A minibinder for a Vibrio helicase

How does one small protein suit a surface that is both oily and charged? This site on a Vibrio helicase mixes aromatic rings and prolines with arginines, a lysine and an aspartate. Covering nonpolar groups frees water, but covering polar ones is costly unless they find new partners.

The target sequence is: MRLQVGGLTKKHLLKHLSKKGVQLNAFAQQLFDDDKVECADEIQSFFLTIKTPFDFGLYFGATLGEMIEAASTQNLSPCPLVVAPYLRLQEIDLAKGEYLTVVSSPLSNDKAYPRGLYLRDLDDGFWLRGFRCSDDCIFPPSKKFVFVSEIAKEC

The starting binder, four strands and a helix, is: EETTTFTKRLKAKIVDEETDEPAEKTITITITREGDELTIEVEVEGKKNTAKVTEEYEDALARLQ

Structure prediction before any mutation:
Amino acid sequence: MRLQVGGLTKKHLLKHLSKKGVQLNAFAQQLFDDDKVECADEIQSFFLTIKTPFDFGLYFGATLGEMIEAASTQNLSPCPLVVAPYLRLQEIDLAKGEYLTVVSSPLSNDKAYPRGLYLRDLDDGFWLRGFRCSDDCIFPPSKKFVFVSEIAKEC
Amino acid sequence: EETTTFTKRLKAKIVDEETDEPAEKTITITITREGDELTIEVEVEGKKNTAKVTEEYEDALARLQ
Repeated sequence: MRLQVGGLTKKHLLKHLSKKGVQLNAFAQQLFDDDKVECADEIQSFFLTIKTPFDFGLYFGATLGEMIEAASTQNLSPCPLVVAPYLRLQEIDLAKGEYLTVVSSPLSNDKAYPRGLYLRDLDDGFWLRGFRCSDDCIFPPSKKFVFVSEIAKEC
Repeated sequence: EETTTFTKRLKAKIVDEETDEPAEKTITITITREGDELTIEVEVEGKKNTAKVTEEYEDALARLQ
């Protein structure tokens, strides 16, 4: 899946999400309120790949660290955090009860600080949600994770 | 056709879908061999994650233990 990212200020990006009816939980709001969380100024395209713990042979589930390590052996890498709001703007439909977690590098060593963002569809609308996660948290083996498989060149 | 089933229950920290914070939950893992097929089912709070795999049964059990 190819995704174009960048070109919007944080304020404009949040306005676009609101216009599409996308809701943020408190953790997502905390991430966007943080000045250290930058939106990409330069437009860049990513080729994205979805993987589950099952896809890596992690049949019983995995930590994020295990997912990142397994993904790296297949030349997959974590996403810039800004991929999550741009991906949500694509109006992708998620199956009932499914999440789509955008795998990103942590912004803080404080485990009370939100770890990242995920997309979810609920009866009350479309969500872009943040979550807290310690290093030992297990994700069940069917959970879907987004990685970068390559950065597409603009030509 | 011969069927062999192994079930194990574990406690783990899992991000809670309502609070978006880690909580300790019970994971139930079931490995079922039916001929040459393995079915692996992981259940958390009534939600099942199921796949059929081509791995040998004894190898799957060893990974669990």

Every structure and every effect on binding here is computed, with none measured. Each mutant is compared with the baseline, the best design so far. Mutations are always in the binder, and the residues they touch belong to the target.

Before I put I31L, N49F and K52V on the order sheet, tell me: do they hurt predicted binding? I31 rests on target F60, N49 lies against F54, P141 and S142 and hydrogen-bonds to S142, and K52 has no regular partner.

No, they are predicted to help, and this mutant becomes the baseline. F49 gives up the hydrogen bonds but keeps the same neighbours, L31 stays on F60, and V52 makes no lasting contact. Binder I27 now reaches I138, and binder V53 reaches F54. A ring plausibly suits the phenylalanine and proline beside position 49, though the three mutations share the credit.

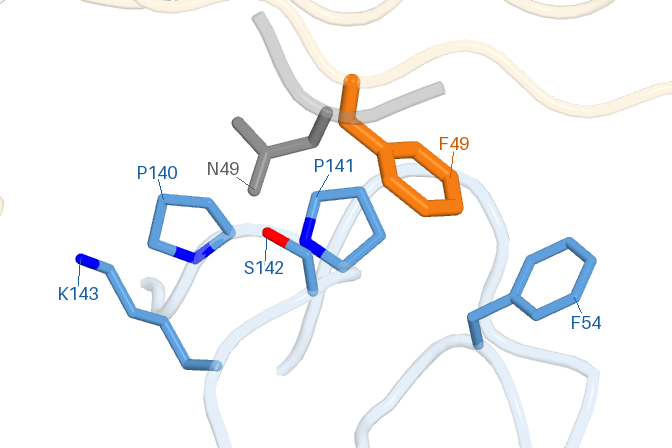
N49F beside target F54, P141 and S142, with the old side chain gray, the new one orange and target residues blue. The close-ups each come from a single predicted structure, whose polar contacts are dashed; only those that persist from model to model count as bonds in the text.

True or false: E21I with L64Y would boost predicted affinity. E21, in the second strand, touches target F27 and forms a salt bridge with R132, while L64, in the helix, leans on F60.

False; predicted affinity goes down. I21 keeps F27 but loses R132, and Y64 still meets F60. The missing charge pair is the likeliest cost.

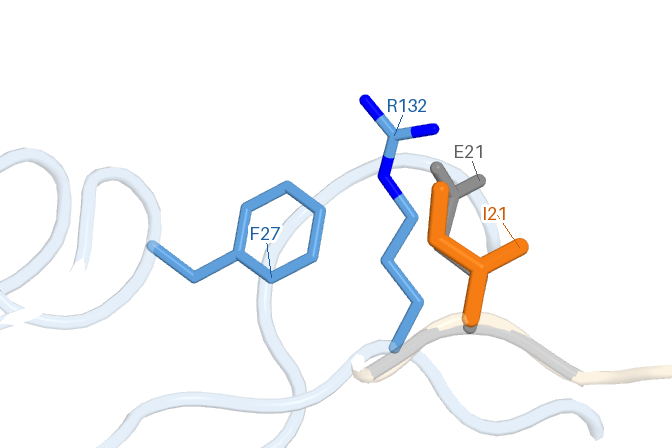
E21I with target F27 and R132.

Would you expect E34R, F49N and V52K to destabilise the complex? Of the old residues only F49 engages the target, at F54, P141 and S142.

Yes, the complex is predicted to be much less stable. N49 holds only S142, R34 and K52 find no partner, and binder I27, L31 and V53 lose nonpolar contacts. This suggests that a hydrogen bond is a poor substitute for the ring.

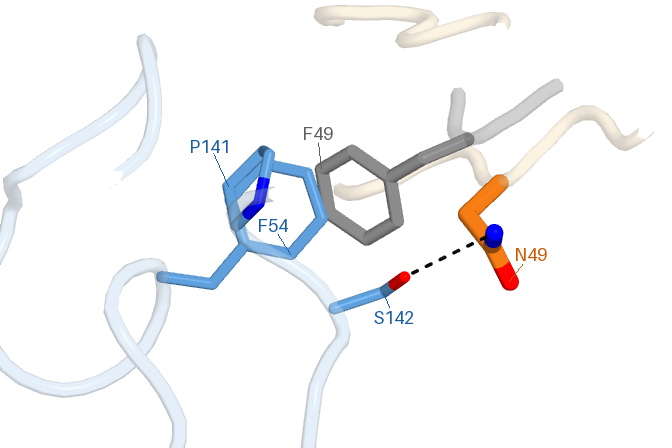
F49N with target F54, P141 and S142.

Before I order F49N, R63S and L64A, tell me: does predicted binding suffer? F49 covers target F54, P141 and S142, R63 grazes Y59 and F60, and L64 sits on F60.

Yes, it suffers badly. S63 meets Y59 and A64 keeps F60, but N49 has no stable contact, and binder I40 leaves Y59 and F60. Smaller side chains probably cover this aromatic surface less well.

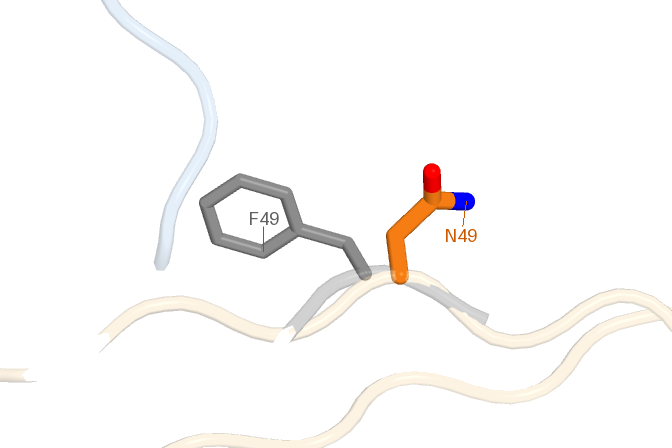
F49N, with the old binder laid onto the new pose and no target residue near enough to draw.

True or false: D20N, V42M and R63L would raise predicted affinity. D20 hydrogen-bonds to target N25 and Y118, pairs with the charge of R129, lies against F27, Y118 and F131, and bonds backbone to backbone with R132. V42 touches P141, and R63 skims Y59 and F60.

False; predicted affinity falls steeply, and no reliable bound arrangement emerges. Asparagine has nearly aspartate's shape without its charge, so losing the R129 salt bridge is a reasonable suspect, though the other mutations may contribute.

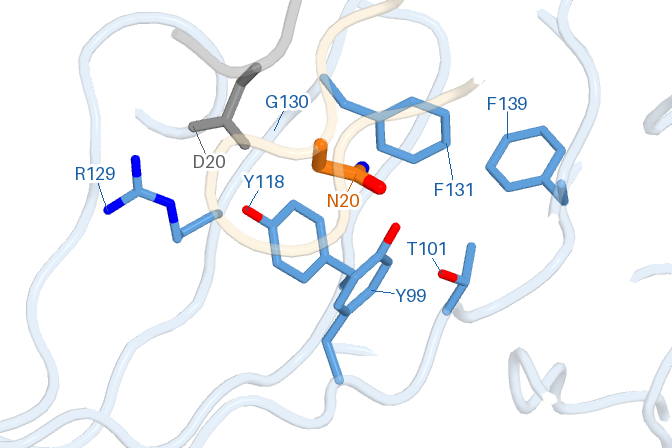
D20N laid onto the earlier design's pose, with target Y118, R129 and F131.

Would E17D, E21Q and L64A destabilise the complex? E17, in a loop, touches target Y99, forms salt bridges with R120 and K143, and makes a backbone hydrogen bond to R120. E21 meets F27 and R132, and L64 meets F60.

Yes, modelled stability drops. D17 hydrogen-bonds to Y99 and keeps the backbone bond, Q21 hydrogen-bonds to R132, and A64 stays on F60. The salt bridges at 17 and 21 are gone, however, presumably because aspartate is too short and glutamine is neutral.

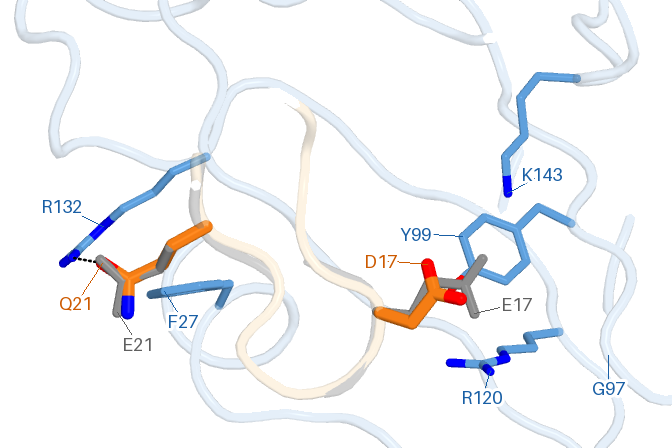
E17D and E21Q with target F27, Y99, R120, R132 and K143.

Before I27V, L31F and K47R go on the order sheet, are they expected to hurt binding? I27 rests on target I138 and L31 on F60, while K47 has no fixed partner.

Yes, predicted binding is far weaker. V27 falls short of I138, and F31 remains on F60. R47 hydrogen-bonds to the backbone of G97 but sits near the positive K143. Repulsion and lost packing may both matter.

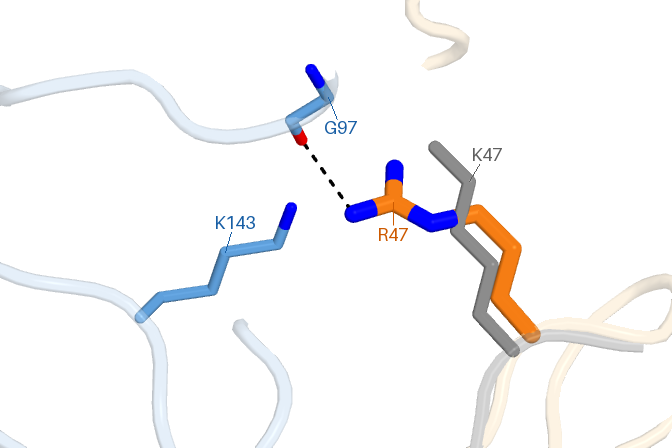
K47R with target G97 and K143.

True or false: E1G with E34R would improve predicted affinity. Neither glutamate, at the binder's N-terminus or in its second strand, has a steady contact with the target.

True, predicted affinity goes up, and this mutant is the new baseline. G1 and R34 have no steady contacts either, so the interface does not explain the gain. E34R also appeared in a much poorer mutant, and its own effect is unknown.

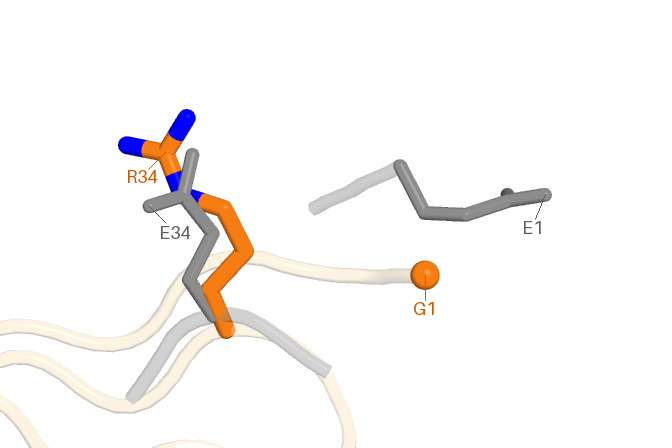
E1G and E34R, with the old binder laid onto the new pose and no target residue close enough to show.

Would you expect I27M and I29V to destabilise the complex? These second-strand isoleucines touch target I138 and F60, respectively.

No, predicted stability stays about the same, and the baseline stands. M27 still reaches I138 and V29 still reaches F60, so these modest nonpolar swaps appear to do the same job.

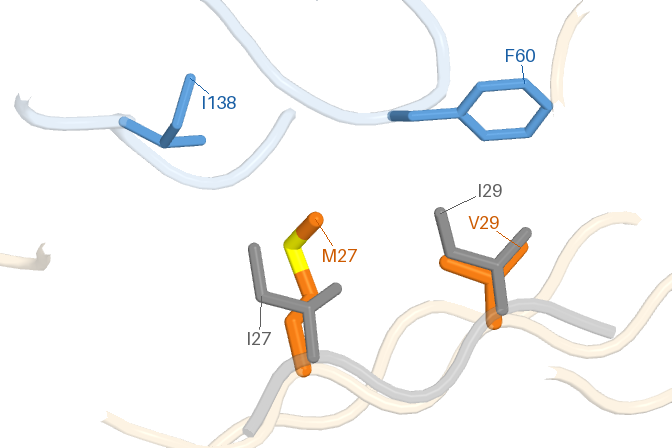
I27M and I29V with target F60 and I138.

Before I order V15I, I27W and V53N, will they harm predicted binding? V15 lies on target F131 and F139, I27 on I138, and V53 on F54 and Y59.

Yes, predicted binding suffers. I15 adds C133 and C137, and W27 adds P140, but N53 lets go of both aromatic rings. That loss may outweigh the extra contacts, or the larger side chains may fit awkwardly.

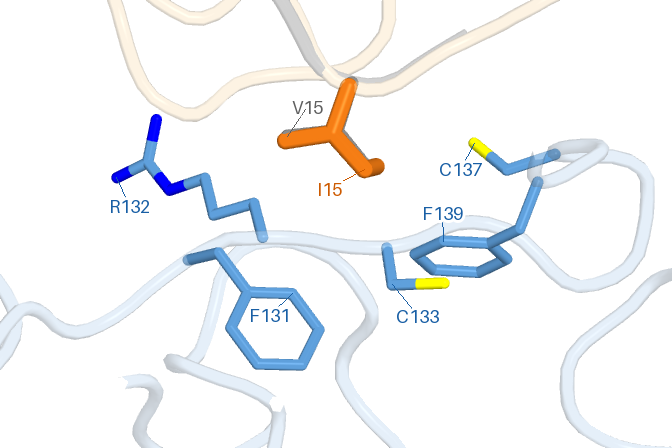
V15I with target F131, C133, C137 and F139.

True or false: E17G with V53L would strengthen predicted binding. In this baseline E17 lies against and hydrogen-bonds to target Y99, and holds R120 by a salt bridge and a backbone bond. V53 touches F54 and Y59.

False; predicted affinity drops sharply. L53 keeps both rings, but G17 retains only the backbone bond, and binder I27 and L31 lose their partners. Glycine probably costs both the side-chain interactions and some stiffness in the loop.

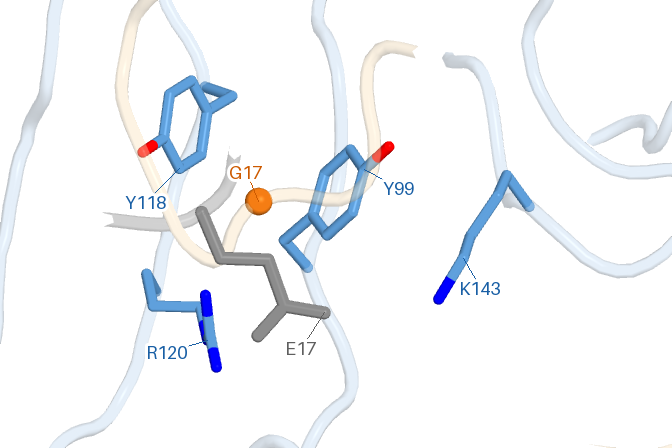
E17G with target Y99, Y118, R120 and K143.

Would D20R and I40M destabilise the complex? D20 sits in its polar network with target N25, Y118 and R129, and I40, in the third strand, lies on Y59 and F60.

Yes, severely in the prediction, which settles on no dependable binding position. The likely cause is a long, positive side chain facing R129 where a short acid sat, although I40M is not tested alone.

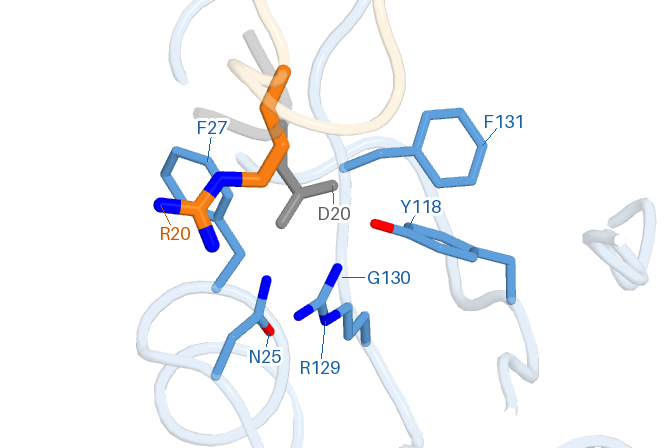
D20R with target N25, F27, Y118, R129 and F131.

Before I add P22A, F49Y and E55K to the order, do they hurt predicted binding? P22 rests on target R132 and C137, F49 on F54, P141 and S142, and E55 just brushes Y59.

Yes, considerably. A22 touches C133 and gains a backbone bond with R132, while K55 has no partner. Y49 leaves F54 and lies against P140, P141 and K143. Its hydroxyl may not fit where phenylalanine does, and losing proline may loosen the binder.

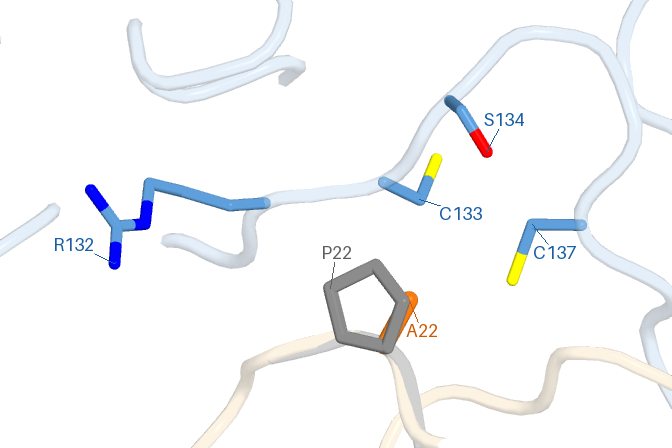
P22A with target R132, C133, S134 and C137.

True or false: K13E, D20E and I40R would boost predicted affinity. K13 touches target C137, forms a salt bridge with D136 and pairs its backbone with I138. D20 engages N25, Y118 and R129, and I40 covers Y59 and F60.

False; predicted affinity plunges, leaving no trustworthy model of the complex. Any of the three could be responsible: E13 would face another acid, E20 may be too long, and R40 would put charge on a nonpolar patch.

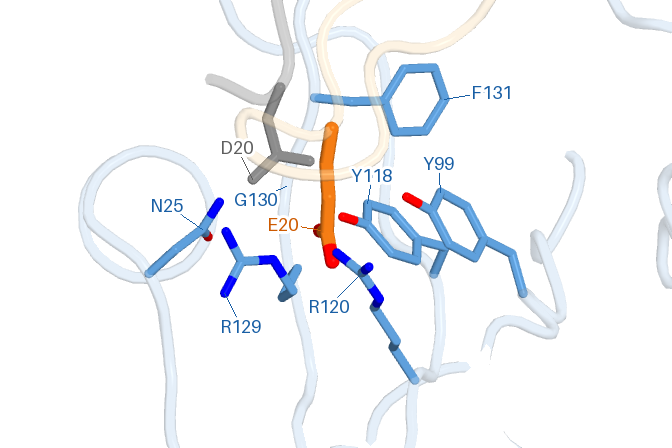
D20E laid onto the earlier design's pose, with target N25, Y118 and R129.

Would you expect E17D, I27W and F49L to destabilise the complex? E17 holds target Y99 and R120, I27 touches I138, and F49 covers F54, P141 and S142.

Yes, the predicted loss is large. D17 again lacks the R120 salt bridge, W27 reaches I138 and P140, and binder A12 slips off I138. L49 keeps the ring's neighbours, though it perhaps covers them less fully.

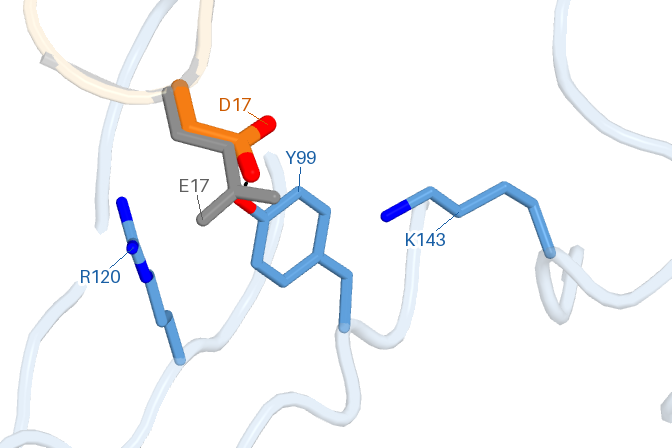
E17D with target Y99, R120 and K143.

Before A12P, E21L and P22H join the order sheet, are they predicted to hurt binding? A12 touches target I138, E21 meets F27 and pairs with R132, and P22 lies on R132 and C137.

Yes, greatly, and the binder docks differently. P12 and H22 have no lasting contacts, and L21 ends up on Y99. Proline may distort the first strand beside K13's backbone pairing, just as the hold on R132 is lost.

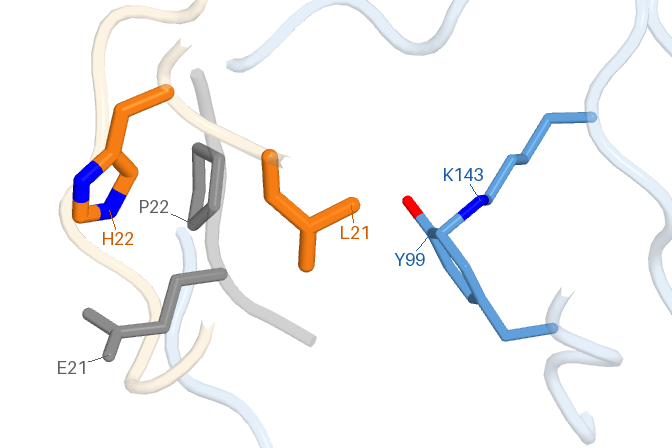
E21L and P22H, with the old binder laid onto the new pose, near target Y99 and K143.

True or false: G1E, L31I and F49G would increase predicted affinity. G1 has no regular partner, L31 touches target F60, and F49 rests on F54, P141 and S142.

False; predicted affinity is far lower. E1 stays uninvolved and I31 keeps F60, but G49 scarcely reaches F54 and S142, and binder V53 loses F54. Removing the ring probably leaves a hollow, although two mutations from earlier gains are also undone.

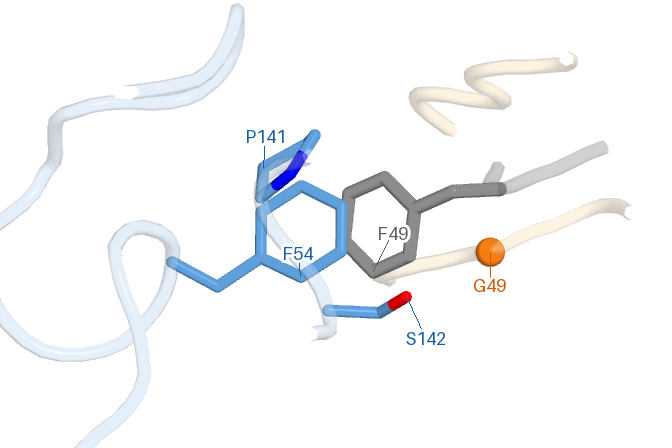
F49G with target F54, P141 and S142.

Would K13I with V44D destabilise the complex? K13 has its salt bridge to target D136 and its backbone bond to I138, while V44 only grazes P140.

Yes, modelled stability falls a long way, and the binder shifts. I13 keeps the backbone bond and lies on C133, C137 and F139, while D44 finds no partner. Binder V15 leaves F131 and F139, so the new packing seems to displace old packing as well as costing the salt bridge.

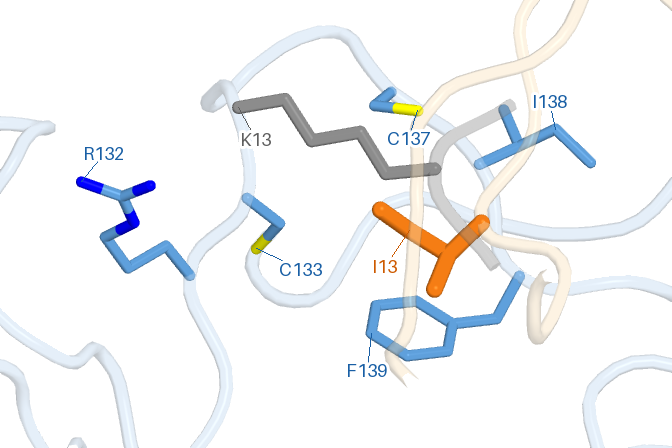
K13I, with the old binder laid onto the new pose, near target C133, C137, I138 and F139.

Before I order E21Y with P22L, tell me: does predicted binding suffer? E21 holds target F27 and R132, and P22 rests on R132 and C137.

Yes, heavily. Neither Y21 nor L22 keeps a stable contact, which suggests that nonpolar bulk cannot replace the charge and shape of the original pair.

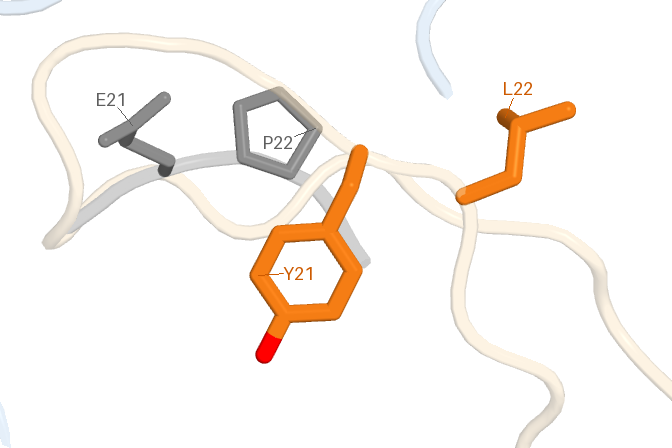
P22L and E21Y, with the old binder laid onto the new pose and no target residue within drawing distance.

The best design overall carries E1G, I31L, E34R, N49F and K52V. It is predicted to bind far better than the start, with a confidently modelled interface.

Its sequence is: GETTTFTKRLKAKIVDEETDEPAEKTITITLTRRGDELTIEVEVEGKKFTAVVTEEYEDALARLQ

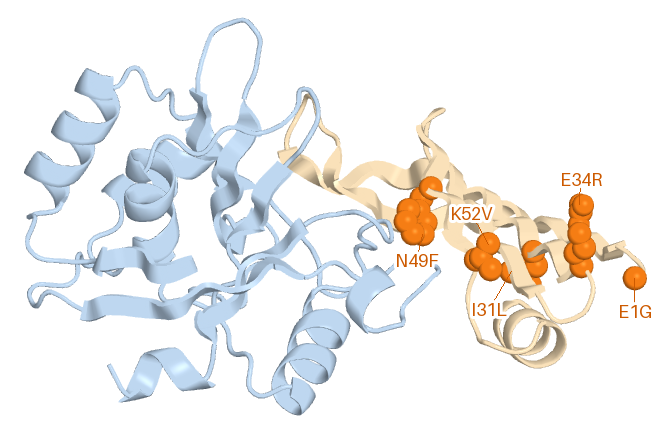
The whole final complex, with the target pale blue, the binder pale orange and side chains that differ from the start as orange spheres.

So what does this target want? On the polar side, the predictions favor binder D20 between target N25, Y118 and R129, glutamates at 17 and 21 to reach target R120 and R132, and K13 opposite target D136. Backbone bonds from binder 13 and 20 align the strands, and P22 fits against target R132 and C137.

On the nonpolar side, they favor phenylalanine at binder 49, against target F54 and P141. Aliphatic side chains at binder 29, 31, 40, 53 and 64 cover the patch of target F54, Y59 and F60, while A12, V15 and I27 meet target F131, I138 and F139. Positions 27 and 29 tolerate modest nonpolar swaps.

The predictions argue against neutralising, reversing or resizing the charged anchors, shrinking F49, and putting polar groups on the aromatic patch. Since every mutant combines mutations, these preferences are inferences, strongest where they recur, as at binder positions 17, 20, 21 and 49.